Shaping a minibinder against a Bacillota short-chain dehydrogenase

The starting design is a 68-residue minibinder with three helices, two of which lie against its target, a short-chain dehydrogenase from Bacillota.

Target sequence, possibly a single domain: MPVHEFGIIDDFNIRKDYGYYAPKEYKCISVDDDLIQNLSESLKIMKSYFHSYDRSEFGLTYWGVTIIPPESLSLFYDVVVSSPHFKKSDELTDLAAKITQAKEEKKYMIHFGI

Starting design: MAKKLSKEERKARSRRIKALGSEVYSKYGEEGEKFGNGLVEIYLSLSKEDKQAFEEEMIKLLEEALAQ

Backbone model:
């Protein structure tokens, strides 16, 4: 099962191309794709950026990098904790905690697709 | 193809596919992104069993693209 990886960008740079695979740089956690597929419809309305800040998009890209701005993190959190799998999934619980951390610190999150 | 992989082996394969995809994006830019999106569309359309087999094909296709 492929995995999605989610991390936090400590010093977001609006000029940087984040479209390169570097999960250790952002202390990413892994979430199995089947858990993310269950969320994908709900996430289609979440404002994001694909690869870099100048590519405004919505949802998660399944190939490449999604950047999730702080203003989208409340919606992201709500979708994650509303999953029917949330209570029994350590991966979704860890993701919710990471989203909470990013919200509290007012930071961008980064997502590496499959 | 009936090769079974451990959970750790499947995660390593997943990360290898991401790393190869990153190299394709670096080398080909927008055309590499279109190629990768096409692979993912196929992947998502497949049954669970066929998805596992296609992951090996994705690696082969990405490696071939980088060898050009």

Target residues are always labelled as such below, and all others belong to the binder. On helix 1, S14 and K18 hydrogen-bond to the backbone of target V3, while R15 and K18 form salt bridges with target E5. Further along, A19, S22, Y25 and S26 meet the loop carrying target Y20 and Y21. On helix 2, E33 pairs with target R55, V40 and L44 rest against target Y62, and Y43 covers target P2 and I114.

All structures and binding effects here are computed with a model, not measured. Each design is made from, and compared with, the parent, meaning the best design so far.

Problem: Are K18I, E33V and K51Y worth making together?

Solution: Probably not; binding is predicted to fall sharply. In the parent, K18 and E33 make salt bridges with target E5 and R55, while K51 on helix 3 only grazes target Q37. Isoleucine and valine cannot replace those charge pairs, which may explain the loss. The design has no reliable modelled pose, however, and no single substitution can be blamed.

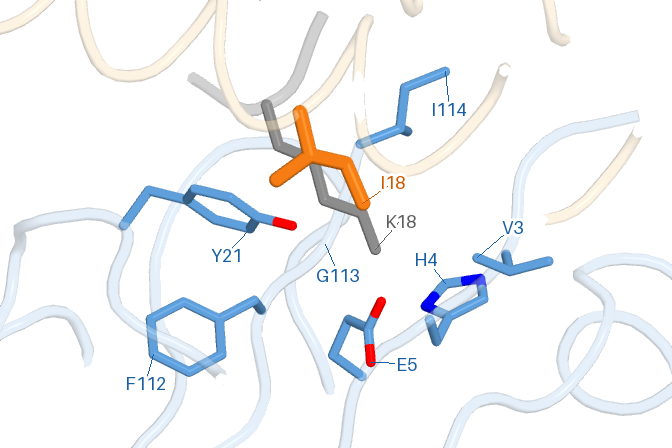
K18I, with the old side chain in gray, the new one in orange and target residues, including V3, E5, Y21 and I114, in blue. Dashes in these pictures mark polar contacts in a single prediction; the text counts only contacts that most of the models share.

Problem: What happens to binding with L44R?

Solution: Very little; predicted binding is roughly unchanged, and the parent stays. Arginine lies against target Y62 as leucine does, perhaps using the hydrocarbon part of its side chain. Elsewhere, R15 loses its packing with target Y21 and Y25 its hydrogen bond to target H51, at no evident cost.

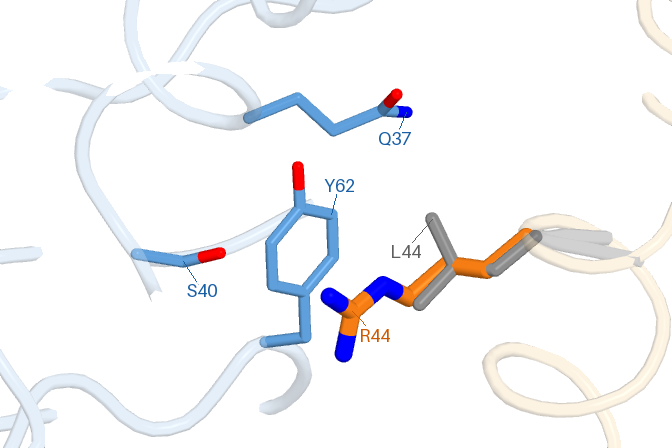
L44R with target Q37, S40 and Y62.

Problem: Judge the R10S design: does binding drop?

Solution: No, it is predicted to climb. Arginine at this early position in helix 1 only brushes target M1, whereas serine hydrogen-bonds to that residue's backbone. A short hydroxyl side chain seems better placed to meet the end of the target chain. R10S is carried forward.

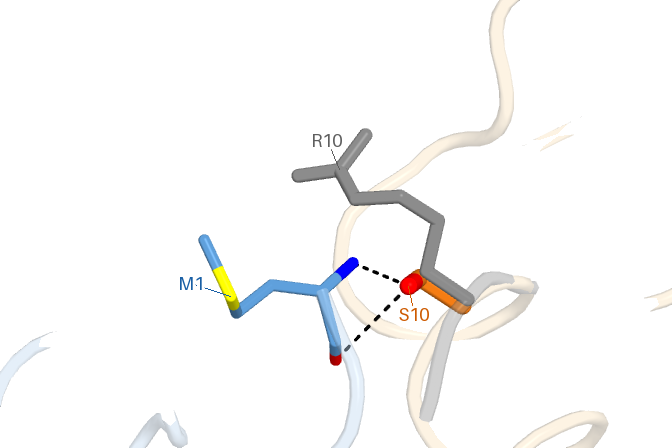
R10S beside target M1.

Problem: Does K18E impair binding?

Solution: Yes, the prediction is a severe impairment. K18 pairs with target E5, hydrogen-bonds to the backbone of target V3 and lies along target Y21 and I114. The design yields no trustworthy pose, but glutamate would presumably face a like charge on target E5, and it cannot donate lysine's hydrogen bond. K18 stays.

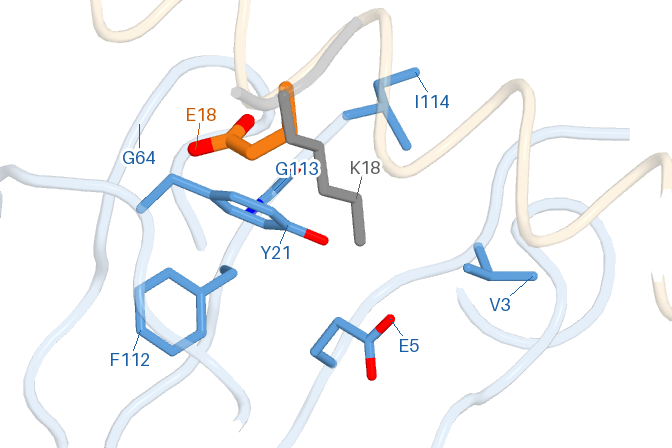
K18E among target V3, E5, Y21 and I114.

Problem: Does S22F leave binding unchanged?

Solution: No, predicted binding goes down. S22 fits against target Y20 and Y21 and hydrogen-bonds to the latter's backbone. Phenylalanine gives up that bond while reaching target G19, G64, V65 and F112. Meanwhile Y25 and S26 lose contact with target Y20, and Y25 its bond to target D17, suggesting that the ring wedges helix 1 away from the loop.

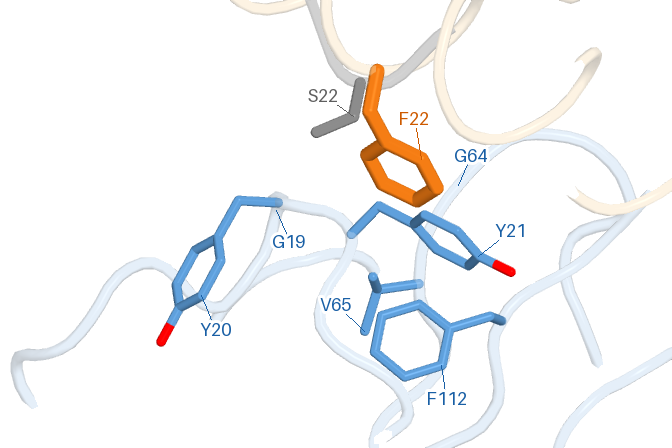
S22F with target Y20, Y21, G64, V65 and F112.

Problem: What follows from combining R15E, Y25F and L44F?

Solution: Decline, and a large one is predicted. With no dependable pose, the reasons are inferred from the parent. R15E puts a negative charge where arginine pairs with target E5, Y25F removes the hydroxyl available to target D17 and H51, and L44F adds bulk at target Y62. Any of these could contribute.

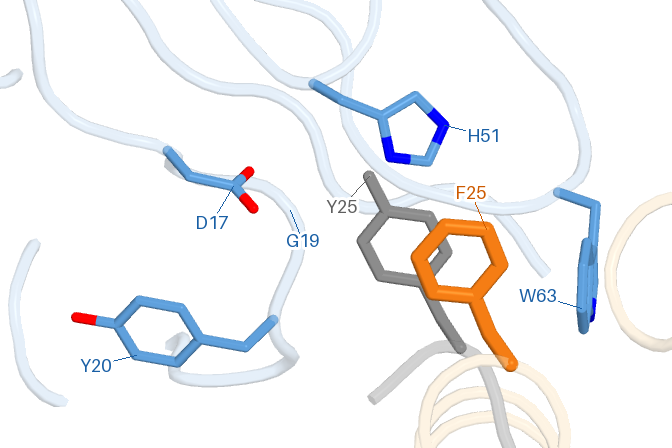
Y25F with target D17, Y20, H51 and W63.

Problem: Is the set R15V, I17W and E33Q worth adopting?

Solution: Probably not; weaker binding is expected. V15 loses the salt bridge to target E5, and Q33 the one to target R55. In exchange, W17 meets target P2 and I114, and Q33 hydrogen-bonds to target H51 and touches target W63. These gains apparently do not offset the lost charge pairs and reduced packing by K11, S14 and Y25.

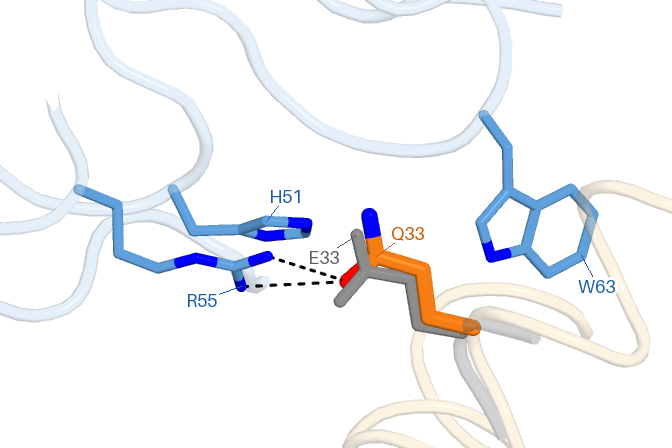
E33Q with target H51, R55 and W63.

Problem: How does binding respond to Y25Q?

Solution: It stays about level in the model, so the parent is kept. Tyrosine hydrogen-bonds to target D17 and H51 and lies across target G19 and Y20. Glutamine gives up the packing but bonds to target H51 and W63, suggesting that the ring is dispensable when other polar contacts replace it.

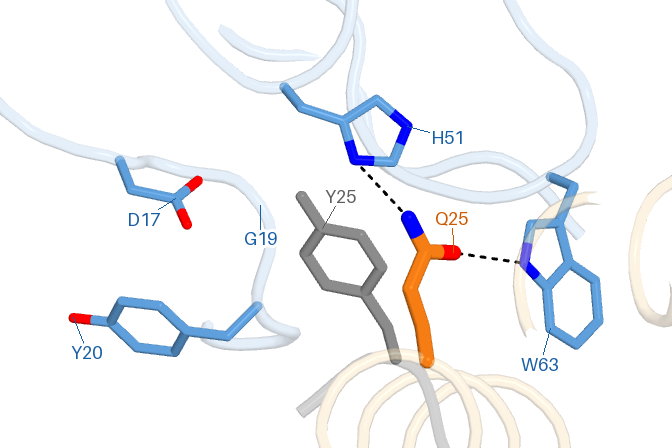
Y25Q with target D17, Y20, H51 and W63.

Problem: Consider Y43W: does binding fall?

Solution: No, it is predicted to rise substantially. Tryptophan keeps tyrosine's contacts with target P2 and I114 and extends to target D33, while K18 gains a hydrogen bond to the backbone of target F112. The larger ring system probably covers this patch beside helix 2 more completely. Y43W joins R10S in the parent.

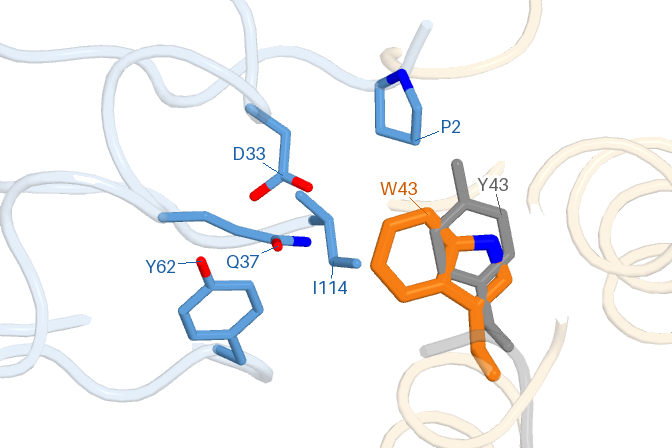
Y43W with target P2, D33, Y62 and I114.

Problem: Do S26A, Q52N and K60E together impair binding?

Solution: No, they improve predicted binding, and all three are carried forward. A26 touches target Y20 just as serine does, and positions 52 and 60 on helix 3 have no lasting target contact before or after. The contacts do not explain the gain. Alanine may stabilize helix 1, but its effect is not isolated.

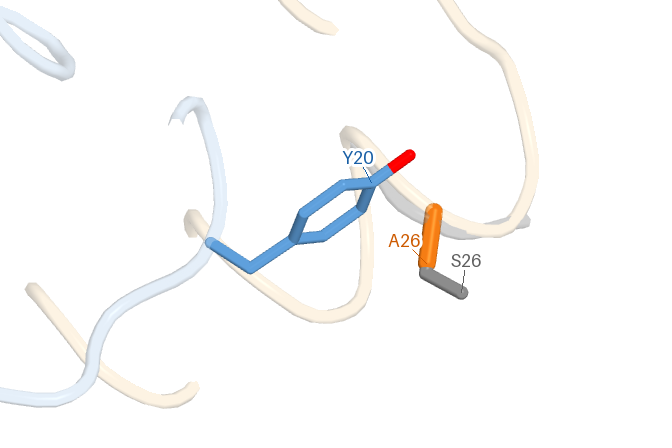
S26A beside target Y20.

Problem: Do N37Q, L62Y and E63Q leave binding unchanged?

Solution: Yes, essentially unchanged in the prediction, and none is kept. Contacts shuffle around target W63: Q37 settles against it, Y62 replaces leucine's packing with a hydrogen bond, and Y25 and E33 gain contact as I17 and M58 lose it. These trades may cancel. Position 63 of the binder stays off the interface.

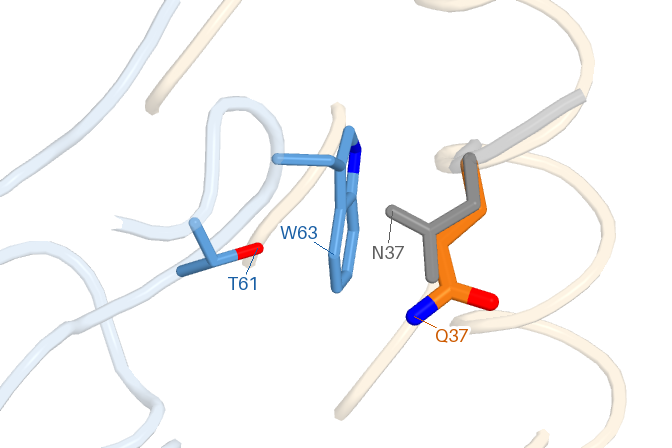
N37Q with target T61 and W63.

Problem: Which word describes the effect of S22Y on binding?

Solution: Decline, predicted to be steep. Tyrosine reaches target G64, V65 and F112, exchanging serine's backbone hydrogen bond at target Y21 for one at target G64. S14 loses its bond to target V3, and K18 its packing there. As with phenylalanine, a large ring seems to disturb the seating of helix 1 despite making more contacts of its own.

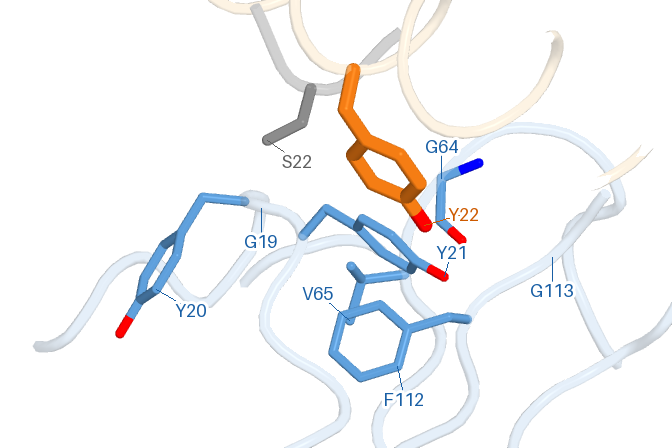
S22Y with target Y20, Y21, G64, V65 and F112.

Problem: Is N37Q worthwhile by itself?

Solution: Not for binding; no real change is expected. Asparagine on helix 2 skims target T61 and W63, and the longer glutamine makes fuller contact with the latter. That extra touch appears to add little, and N37 stays.

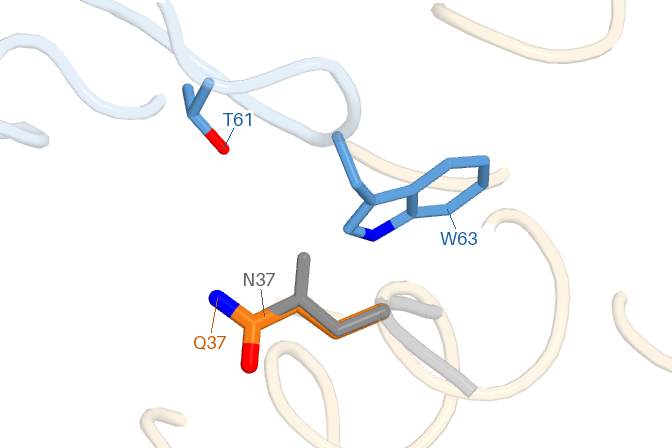
N37Q beside target T61 and W63.

Problem: What happens if we go with E23Q?

Solution: Nothing much; computed binding is about the same. Although position 23 is on helix 1, neither side chain keeps contact with the target, which is probably why removing the charge matters so little.

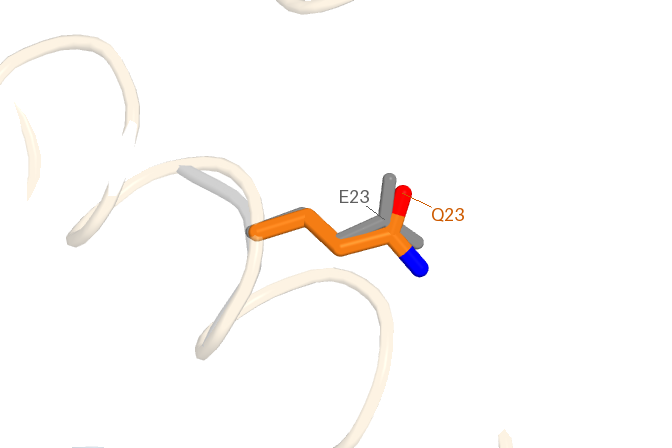
E23Q, with no target residue near enough to draw.

Problem: Judge N37Q, E41A and L62Y together: does binding drop?

Solution: No, it is predicted to hold steady. Q37 again leans on target W63 and Y62 hydrogen-bonds to it, while I17 and M58 let go of it. Neither E41 nor A41 engages the target. This looks like another even exchange, and the parent stands.

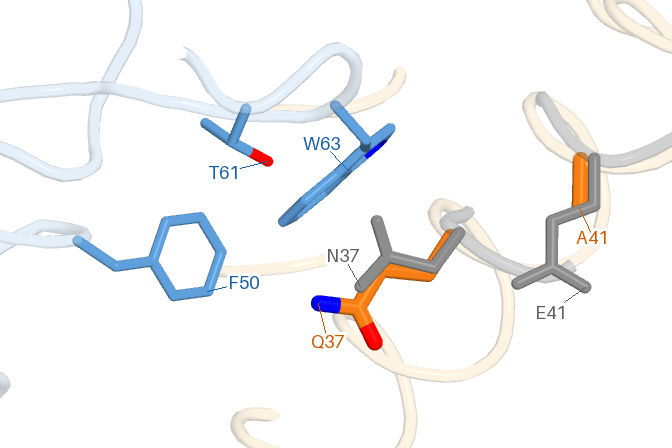
N37Q and E41A with target F50, T61 and W63.

Problem: Does combining R15S, A26S and V40I impair binding?

Solution: Yes, modelled binding is weaker. R15, only loosely touching target E5 and Y21 in this parent, becomes a serine bonded to target Y21. S26 still meets target Y20, and I40 adds target I114 to valine's contacts. However, K11 loses its salt bridge to target E91, and both K11 and K18 lose packing against target V3. That loosening may be the cost, though it cannot be assigned to one substitution.

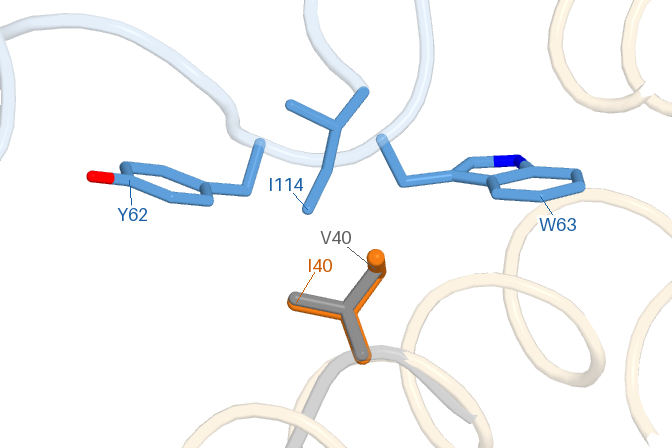
V40I with target Y62, W63 and I114.

Problem: Does binding stay the same with E30K, N37Q and K51R?

Solution: Yes, it is predicted to be much the same. Position 30 remains clear of the target, and R51 only grazes target Q37, as lysine does. The binder's Q37 meets target W63, once more without evident benefit. None is kept.

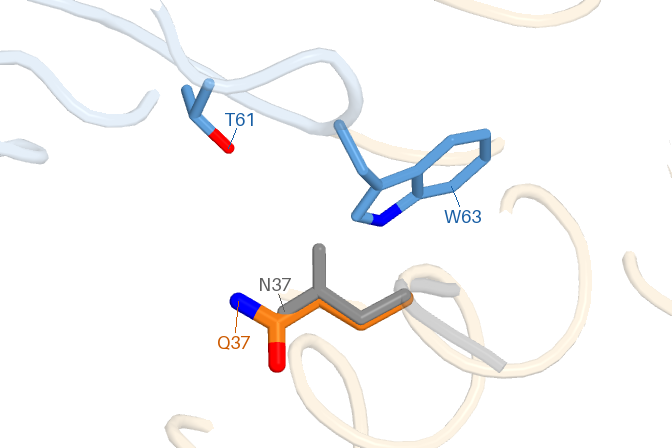
N37Q near target T61 and W63.

Problem: Can one word sum up the effect of Y25F, V40L and L44F?

Solution: Decline, by a wide predicted margin. F25 keeps only its packing against target H51, losing the hydrogen bonds and the contact with target D17, G19 and Y20. L40 adds target I114, F44 stays on target Y62, and K18 loses a bond to the backbone of target G113. Unlike glutamine, phenylalanine offers no polar replacement at position 25, but crowding on helix 2 is also plausible.

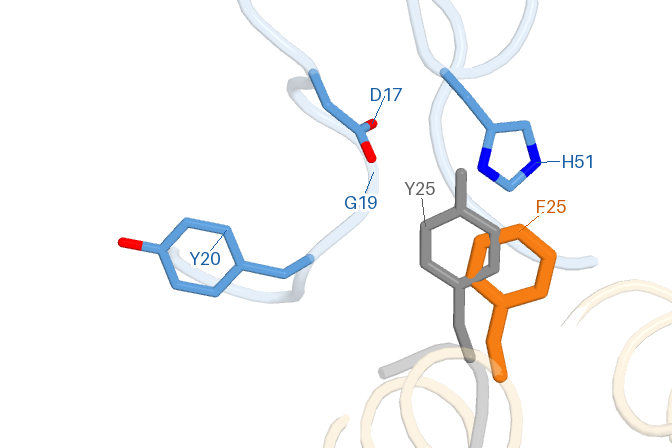
Y25F with target D17, G19, Y20 and H51.

Problem: Is E30K alone worth making?

Solution: Not for binding; no appreciable change is predicted, and the parent stays. Neither charge at this helix 2 position finds a steady target partner. M58 loses contact with target W63, apparently without consequence.

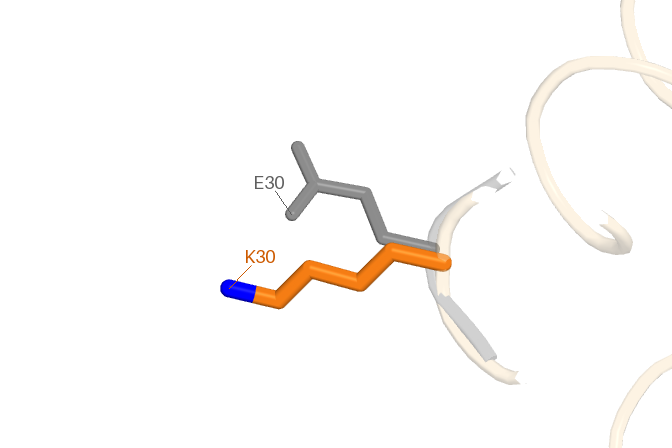
E30K, with no target residue close enough to show.

The best design carries R10S, S26A, Y43W, Q52N and K60E: MAKKLSKEESKARSRRIKALGSEVYAKYGEEGEKFGNGLVEIWLSLSKEDKNAFEEEMIELLEEALAQ

It is predicted to bind far better than the starting design, and its interface is modelled with confidence.

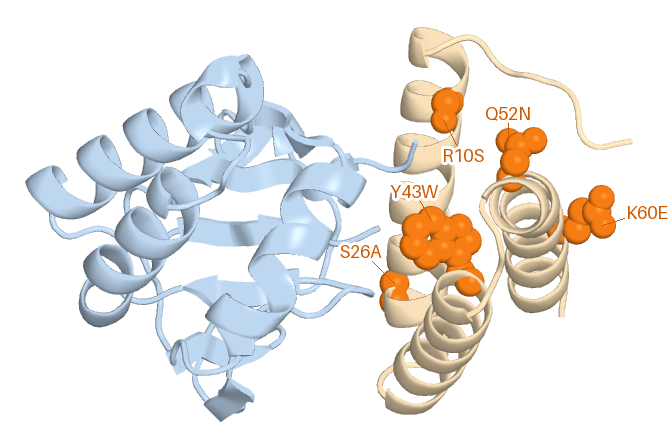
The final complex, with the target in pale blue, the binder in pale orange and the side chains changed from the start as orange spheres.

The predictions favor a binder whose first helix sits closely along the target's N-terminal residues and tyrosine-bearing loop. That means serines at 10 and 14 for the backbone of target M1 and V3, lysine at 18 for target E5 and the nearby backbone, and a small serine at 22 for target Y21. Position 25 accepts tyrosine or glutamine, both able to hydrogen-bond. Alanine at 26 is favored as part of a group with N52 and E60.

On helix 2, the clearest predicted preference is for tryptophan at 43, spanning target P2, D33 and I114. E33 pairs with target R55, V40 covers target Y62 and W63, and position 44 accepts leucine or arginine. Rearranging contacts around target W63 or changing the charge at 23 or 30 offers little. The predictions argue against a negative charge at 18 and aromatic bulk at 22. Less certainly, since the evidence comes from combined substitutions, they also discourage replacing R15 or E33, enlarging V40, and pairing phenylalanines at 25 and 44.